Client: What is the target?

Consultant: A carboxypeptidase family protein from Methylococcaceae, possibly just one domain of it. The site spans a helical stretch from Glu43 to Lys53, a loop from Gly66 to Phe70, and strand residues including Leu61, Tyr95 and Tyr133.

Client: Here is the target sequence: MKKLRYTLILPCFLFSLYAFADEYPLNPQTQGDVTFVSGGIGEDERNAMKTIKGDYNLNLLFAAKGSGEFAADLNVRIADAKGNVLVETVTDGPYLFARLKPGNYIVTAEKDGKVMRQKARIGNNRATSLSFYWPQE

And the starting antibody Fv: VH: QVQLKESGPGLVQPSQTLSLTCTVSGFSLTSSEVNWVRQATGRGLEWMGGVGSGGSIDYNSALKSRLTITRDTSKSQVFLKMHSLQSEDTATYYCARQDNPPDKITHYFDAWGQGTTVTVSS VL: DIQMTQSPASLSASLGETVTIECRASEDVGILLAWYQQKPGKSPQLLIYNADRLETGVPSRFSGSGSGTQYSLKINSLQSEDVASYFCQHKDEDTATFGGGTKLELK

Predicted complex (target, then binder):
């Protein structure tokens, strides 16, 4: 008498499903007590930045004046009112989000020798947004 | 080739829920933002809310308590539901696109639907 | 939320005249300022983006200017097809706000 064998074939597409279901990874960093993240080049990274924006209370944007083209690789410093530098970094994209204690800060951004400074007031409720628009050549 | 078209009922009763559909073609809902804007007769434009390319939703704070925006990306459709209609909600309702290119800011509406007129009458 | 105040609410001008429409923001909006034209019975259409850039197909007699909280739309050499309502808009990642509009008519 021959025994009947059943071969169980698992669908290969089950493994491919969970291998590709990730959001674009961001690189949050910490300097002292300040957590920050920069990014937003490309659609997926920009969408990921928007997803986490609510965890931060300072939102910086860097772009070309006129065209609105994204700017990156800016040297950014965030200092408190006493002049203590809390964050010093190079941006990875047009956005930088930071979580700061309530208070007054000065944000300095430099690209190609051109320096721009803005004051930021951080409160207890609404996030503060600053935009830096670089002149085009 | 970018097109948006609003559809829904032209006449609704007070206190009912308005349901509108924006059907898009020539672009993907995963690469652009779609916003709802209304215009009452003899009045200006009022932004109601929008859905981003990643699916996040933003609302006008004055309307948020009675407004729901959703989408179905596979059908290229964006939906608007507004509860507790009143006569002041009589307006033309537009959907409009904000493109989301990978390399620049485009915070403006570069394409609009033709609009659908909704009358709220008792 | 940012408030956009537009003036004048209505404007009458003759063919060939230059007209200016003003838009004031309650806070600095940078380049996040657009202008729309709405011809009678039609949908709005983008006219100016990023404060001073003309949308494709917009005649060069239109120009936008301004920065900070004060912005202007200028129409040189008014044509009959320019009869429309004009709206300024601020939009960021979160919200949009329109000005109250300016209705432009021919004398």
């Amino acid at each position: 008498m021959k025994k009947l064998r059943y071969t169980l074939i698992l669908p290969c597409f089950l493994f491919s499903l969970y291998a590709f279901a990730d959001e674009y990874p961001l690189n949050p960093q910490t300097q002292g007590d300040v957590t920050f993240v920069s990014g937003g080049i490309g659609e997926d990274e920009r969408n990921a930045m928007k997803t986490i924006k609510g965890d931060y209370n300072l939102n910086l944007l860097f772009a070309a004046k006129g065209s609105g083209e994204f700017a990156a690789d800016l040297n950014v410093r965030i200092a408190d009112a006493k002049g203590n530098v809390l964050v010093e970094t190079v941006t990875d994209g047009p956005y930088l989000f930071a979580r700061l204690k309530p208070g007054n800060y000065i944000v300095t951004a430099e690209k190609d020798g051109k320096v721009m400074r803005q004051k930021a007031r951080i409160g207890n409720n609404r996030a503060t947004s600053l935009s830096f628009y670089w002149p085009q050549e | 080739q970018v097109q948006l078209k609003e559809s829904g009922p032209g006449l609704v009763q007070p206190s009912q829920t308005l349901s509108l559909t924006c059907t898009v073609s020539g672009f993907s809902l995963t690469s652009s933002e779609v916003n709802w804007v209304r215009q009452a007769t003899g009045r200006g434009l009022e932004w109601m809310g929008g859905v981003g390319s990643g699916g996040s939703i933003d609302y006008n704070s004055a309307l948020k308590s009675r407004l729901t925006i959703t989408r179905d990306t596979s059908k290229s459709q964006v939906f608007l539901k507004m509860h507790s209609l009143q006569s002041e909600d009589t307006a033309t309702y537009y959907c409009a696109r904000q493109d989301n290119p990978p390399d620049k800011i485009t915070h403006y509406f570069d394409a609009w639907g033709q609009g659908t007129t909704v009358t709220v009458s008792s | 939320d940012i408030q956009m105040t537009q003036s004048p609410a209505s404007l009458s001008a003759s063919l060939g005249e230059t007209v200016t429409i003003e838009c004031r923001a309650s806070e600095d909006v940078g380049i996040l300022l657009a202008w729309y034209q709405q011809k009678p019975g039609k949908s709005p259409q983008l006219l100016i983006y990023n404060a001073d850039r003309l949308e494709t197909g917009v005649p060069s007699r239109f120009s936008g200017s301004g920065s900070g909280t004060q912005y202007s739309l200028k129409i040189n050499s008014l044509q009959s097809e320019d009869v429309a309502s004009y709206f300024c808009q601020h939009k960021d990642e979160d919200t949009a706000t329109f000005g109250g509009g300016t209705k432009l008519e021919l004398k």

Consultant: H: and L: mark the antibody's heavy and light chains, each numbered sequentially; unprefixed residues are the target's. Every structure and outcome here is predicted, and none is measured. Each design is compared with its parent, the best one so far.

Client: What about asparagine in place of H:Asp103? This CDR-H3 residue makes a backbone hydrogen bond with Phe70 and sits near the like-charged Glu69.

Consultant: The design ranks about level, so the parent stays. The Phe70 bond persists, while H:Pro102 loses its bond to Gly42. Removing the repulsion apparently offers little by itself.

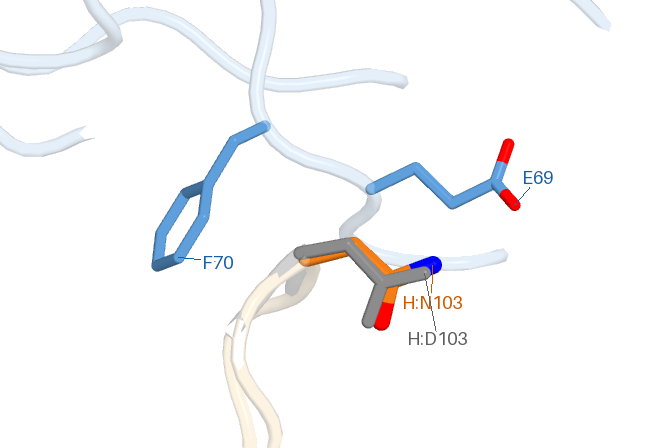
Asparagine in place of H:Asp103 near Glu69 and Phe70, with the old side chain gray, the new one orange and target residues blue. Only one of the repeated predictions is pictured each time, with dashes for its possible hydrogen bonds; a bond that most other predictions lack is treated as absent in the text.

Client: And glutamate in place of H:Pro101, whose backbone hydrogen-bonds to Arg46?

Consultant: That ranks better and becomes the parent. The backbone bond remains. H:Asn100 switches from Arg46 to Glu43, and L:Asp94 gains a salt bridge with Lys50, though H:Pro102 lets go of Gly42. The glutamate forms no salt bridge itself, so the benefit may come from letting the loop resettle.

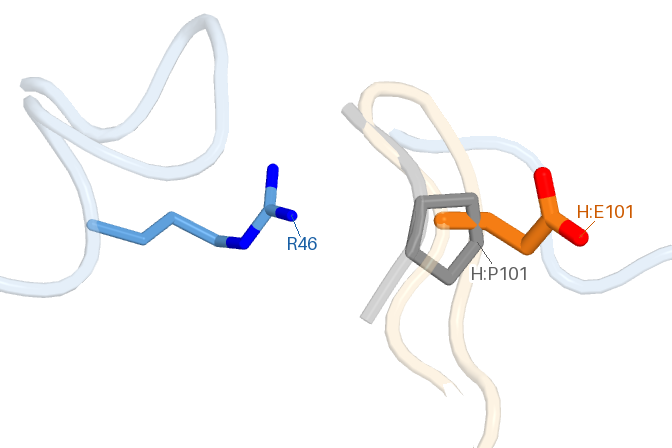
Glutamate in place of H:Pro101, with Arg46.

Client: In CDR-L1, L:Gly30 only grazes Tyr133. What does serine in its place do?

Consultant: The modelled interaction gets weaker. Serine rests against Tyr133, but L:Asp94 loses its bridge to Lys50, which may outweigh the added contact.

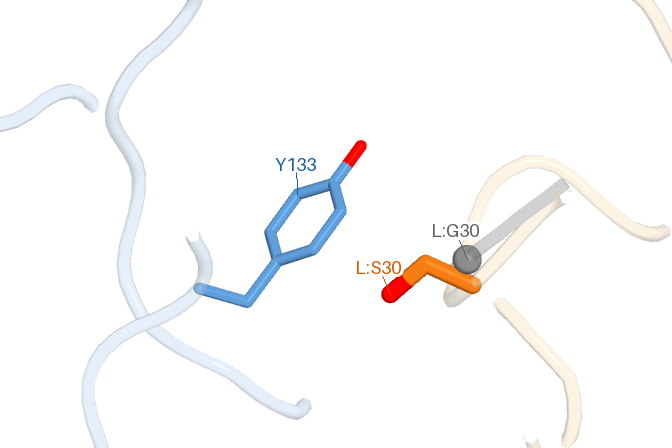
Serine in place of L:Gly30, beside Tyr133.

Client: Take phenylalanine in place of L:Glu93. That CDR-L3 glutamate pairs with Lys53, and its backbone bonds to Lys50.

Consultant: It is far inferior by the score. The ring lies against Met49, Lys50, Lys53, Tyr95 and Phe97, and the backbone bond holds. But the Lys53 salt bridge goes, as do L:Asp94's bridge to Lys50 and H:Asn100's packing on Glu43. This lysine-rich patch seems to prefer an acid to a greasy ring.

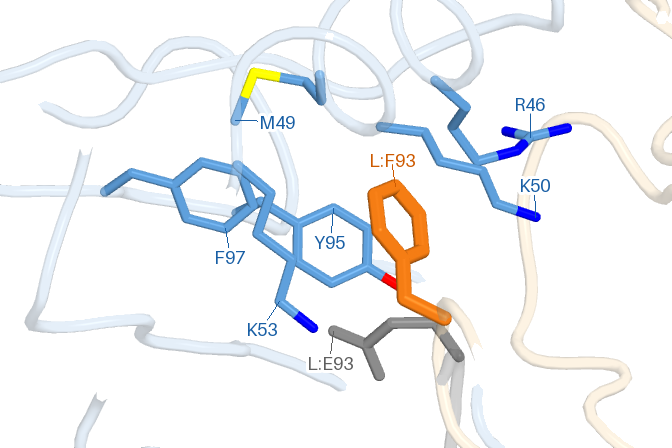
Phenylalanine in place of L:Glu93, among Arg46, Met49, Lys50, Lys53, Tyr95 and Phe97.

Client: Next door, L:Asp94 forms salt bridges with Lys50 and Lys53. How does alanine in its place fare?

Consultant: It is expected to reduce affinity. Alanine makes no lasting contact with the target, which suggests those charge pairs matter.

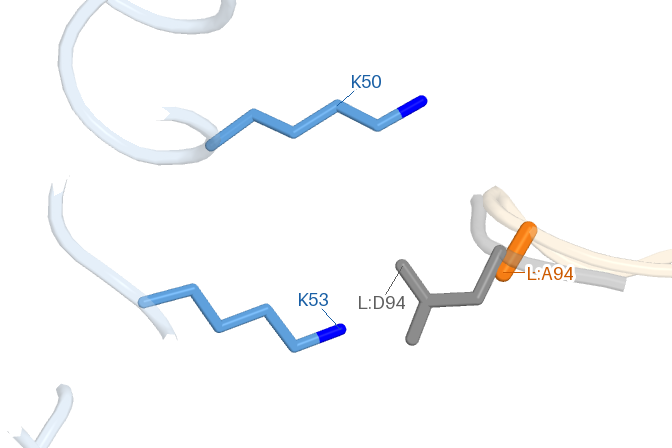
Alanine in place of L:Asp94, with Lys50 and Lys53.

Client: Consider arginine in place of H:Ser53, which hydrogen-bonds to Glu43 and Asn47, together with leucine in place of L:Glu93, the partner of Lys50 and Lys53.

Consultant: The pair ranks far worse, and the prediction cannot place the antibody reliably. Arginine might crowd the helix, and leucine removes an acid beside the lysines, but their effects cannot be separated.

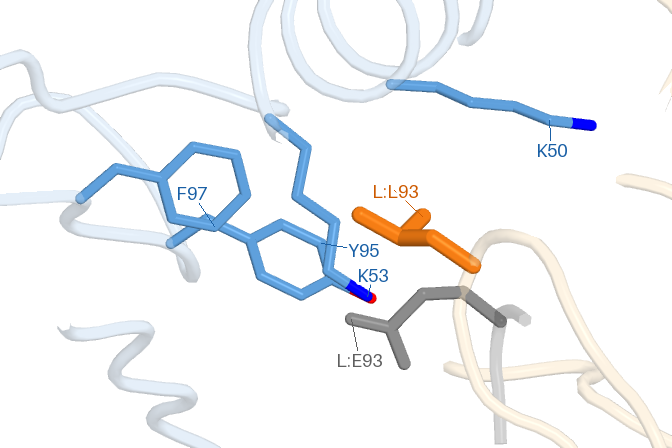
Leucine in place of L:Glu93, with Lys50, Lys53, Tyr95 and Phe97.

Client: What about asparagine in place of H:Asp103, by Glu69 and Phe70, plus proline in place of H:Ile105? The isoleucine touches Ala63, Gly68 and Phe70 and bonds backbone to backbone with Gly68.

Consultant: The modelled interaction gets much weaker, with no trustworthy binding arrangement. Asparagine alone was neutral in an earlier parent, so proline is the likelier cause. It lacks a backbone NH and restricts the chain, which could disrupt pairing with the target loop.

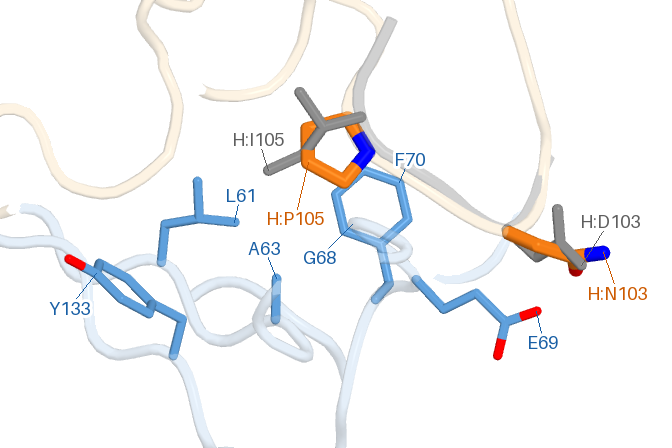
Proline in place of H:Ile105 and asparagine in place of H:Asp103, with Leu61, Ala63, Gly68, Glu69, Phe70 and Tyr133.

Client: Suppose we put tyrosine in place of that same H:Asp103, and tryptophan in place of H:His107, which just brushes Tyr95?

Consultant: This design is superior by the score, and both edits carry forward. Tyrosine keeps the Phe70 backbone bond. Tryptophan settles against Leu61, Phe70 and Tyr95, while H:Ile105 leaves Ala63. A large ring plausibly suits that hydrophobic patch, though neither edit appears alone.

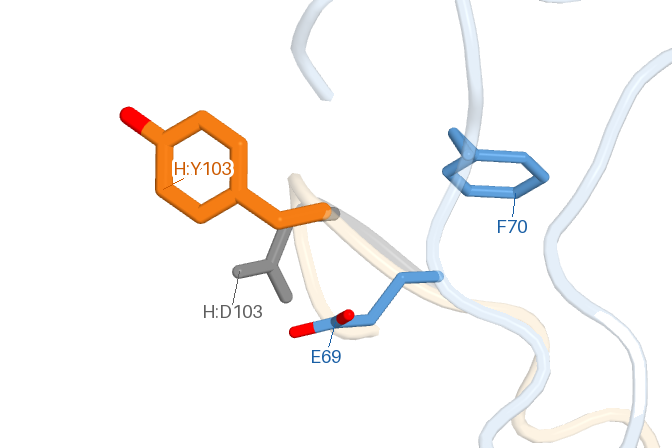
Tyrosine in place of H:Asp103, near Glu69 and Phe70.

Client: How about tyrosine in place of H:Ser31 and isoleucine in place of L:Leu32? The old residues hardly reach Glu43 and Tyr133, respectively.

Consultant: Together they are expected to reduce affinity sharply. Tyrosine now leans on Glu43, and isoleucine still only skims Tyr133. The contacts don't explain the drop.

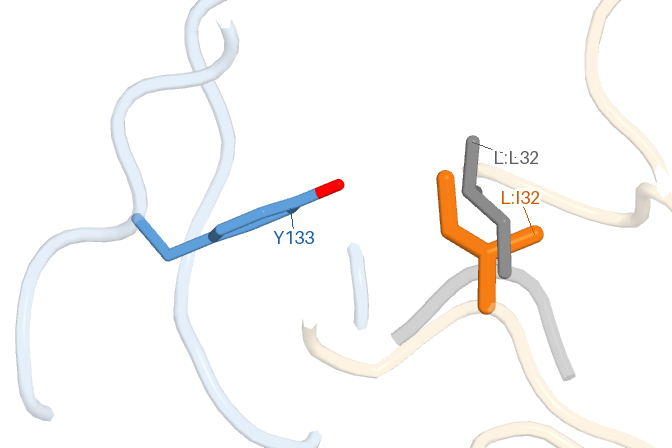
Isoleucine in place of L:Leu32, near Tyr133.

Client: Back at the edge of Tyr133, what happens with arginine in place of L:Gly30?

Consultant: The ranking is essentially unchanged, and the parent stays. Arginine lies along Ser129, Leu130 and Ser131, hydrogen-bonding to Ser131 and, through backbone, with Tyr133; L:Glu27 also pairs with Arg126. Meanwhile H:Ser56 loses Lys50, H:Trp107 loses Phe70, and L:Glu93 loses a hydrogen bond to Tyr95. Gains at the rim seem to cancel against losses at the center.

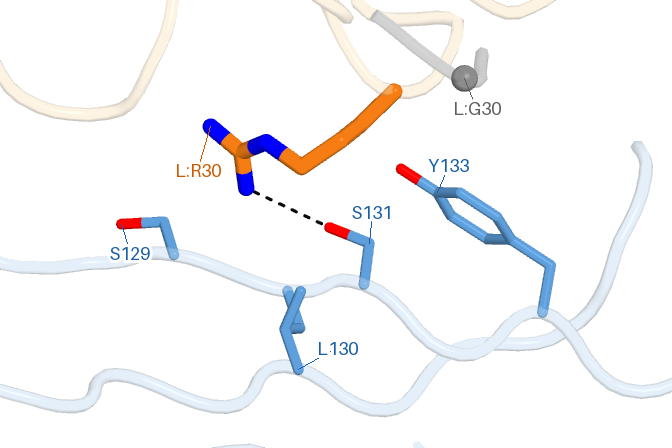
Arginine in place of L:Gly30, with Ser129, Leu130, Ser131 and Tyr133.

Client: And proline in place of H:Trp107, which covers Leu61, Phe70 and Tyr95, with valine in place of L:Ile31, which rests on Tyr133?

Consultant: That ranks much worse. Valine still meets Tyr133, but proline has no stable target contact, and H:Pro102 trades Arg46 for Gly42. H:Ile105 reaches Leu61 and L:Asn50 bonds to Gly66, apparently without compensating. Losing the tryptophan's packing is the probable cause, though valine may contribute.

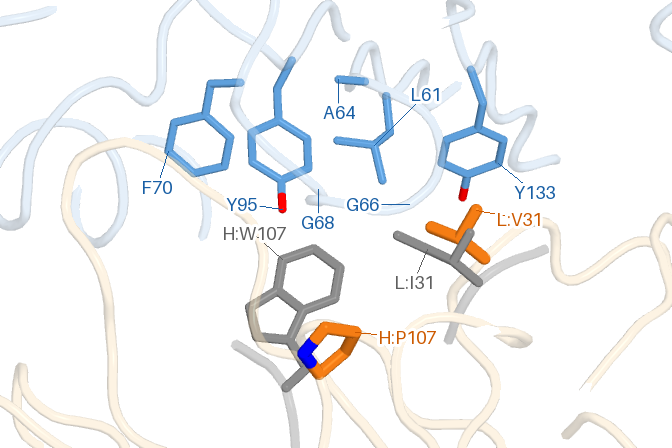
Valine in place of L:Ile31 and proline in place of H:Trp107, with Leu61, Gly66, Gly68, Phe70, Tyr95 and Tyr133.

Client: What about tyrosine in place of H:Asp99 and aspartate in place of L:Glu93? The former has no consistent target contact. The latter now packs against and hydrogen-bonds to Tyr95, with its backbone bonded to Lys50.

Consultant: The combination is expected to enhance affinity and becomes the parent. Aspartate keeps both hydrogen bonds and the negative charge, but no longer packs on Tyr95; the new tyrosine stays off the target. Those contacts leave the gain unexplained, and neither edit can take sole credit.

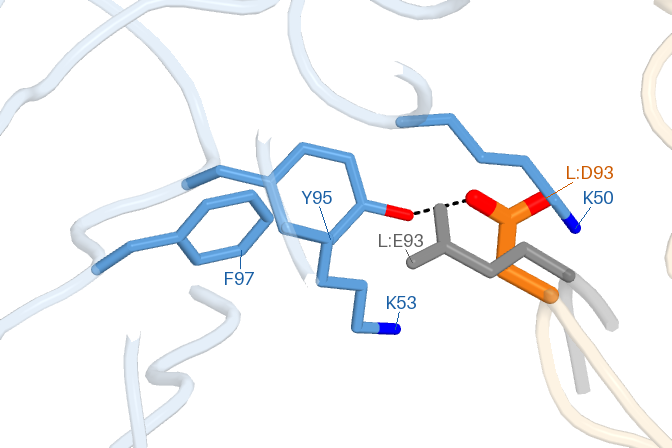
Aspartate in place of L:Glu93, with Lys50, Lys53, Tyr95 and Phe97.

Client: What if we restore proline in place of H:Glu101, whose backbone bonds to Arg46?

Consultant: By the score it is inferior. That bond survives, but H:Asn100 loses Glu43 and H:Trp107 slips off Phe70. This mirrors the earlier swap, supporting the idea that this position sets how its neighbors sit.

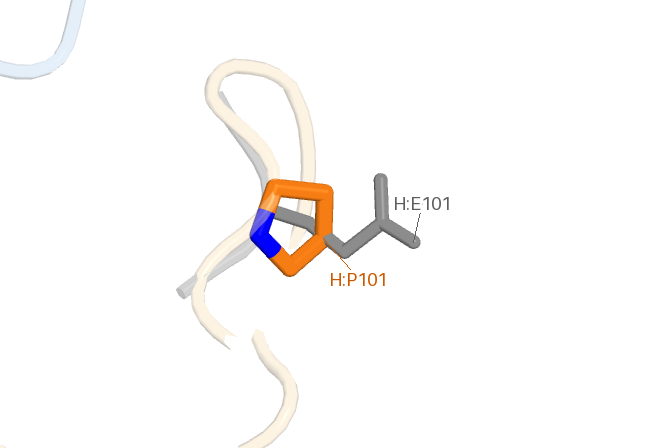
Proline in place of H:Glu101, with no target residue near enough to be drawn.

Client: And tryptophan in place of H:Pro102, also backbone-bonded to Arg46, with tyrosine in place of L:Ile31, on Tyr133?

Consultant: The modelled interaction gets weaker. The Arg46 and Tyr133 contacts persist, and the new tyrosine packs against and hydrogen-bonds to Lys65. H:Tyr103 gains Glu69 and L:Asn50 gains Gly66, but H:Trp107 loses Phe70. The added bulk may shift CDR-H3, though either edit could be responsible.

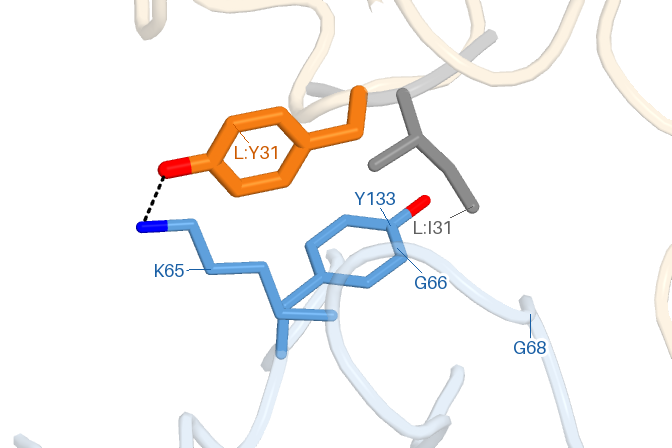
Tyrosine in place of L:Ile31, with Lys65, Gly66, Gly68 and Tyr133.

Client: Which design is best overall?

Consultant: The one carrying H:Tyr99, H:Glu101, H:Tyr103, H:Trp107 and L:Asp93. It ranks far better than the start, and its interface is predicted with confidence.

Its sequence is: VH: QVQLKESGPGLVQPSQTLSLTCTVSGFSLTSSEVNWVRQATGRGLEWMGGVGSGGSIDYNSALKSRLTITRDTSKSQVFLKMHSLQSEDTATYYCARQYNEPYKITWYFDAWGQGTTVTVSS VL: DIQMTQSPASLSASLGETVTIECRASEDVGILLAWYQQKPGKSPQLLIYNADRLETGVPSRFSGSGSGTQYSLKINSLQSEDVASYFCQHKDDDTATFGGGTKLELK

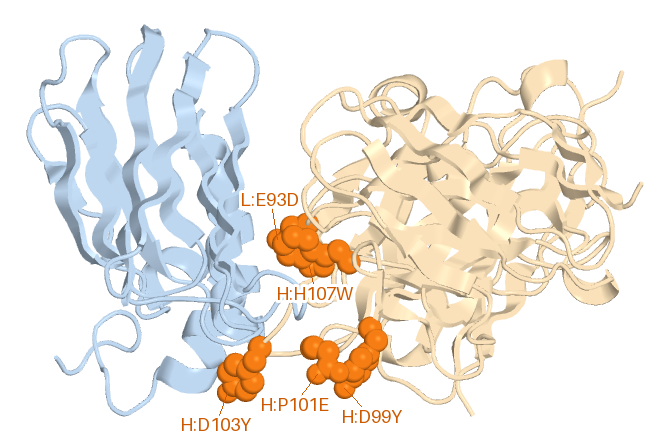
The whole final complex, with the target pale blue, the binder pale orange and side chains that differ from the start as orange spheres.

Client: So what does this target want from a binder?

Consultant: The predictions favor a CDR-H3 that pairs with the target's backbone, through H:Tyr103 at Phe70 and H:Ile105 at Gly68, and a large aromatic at H:107 over Leu61, Phe70 and Tyr95. They prefer glutamate to proline at H:101, with H:Asn100 meeting Glu43.

Around Lys50 and Lys53 they favor acids: L:Asp94 for salt bridges, and L:Asp93, which bonds to Lys50 and Tyr95. The best design also retains H:Asp58 against Lys50, the small polar H:Ser53 at Glu43 and Asn47, and hydrophobic L:Ile31 on Tyr133.

They argue against hydrophobic replacements at L:93 or L:94 and, from paired edits only, proline at H:105 or H:107. Extra rim contacts bring no predicted advantage when central ones are lost.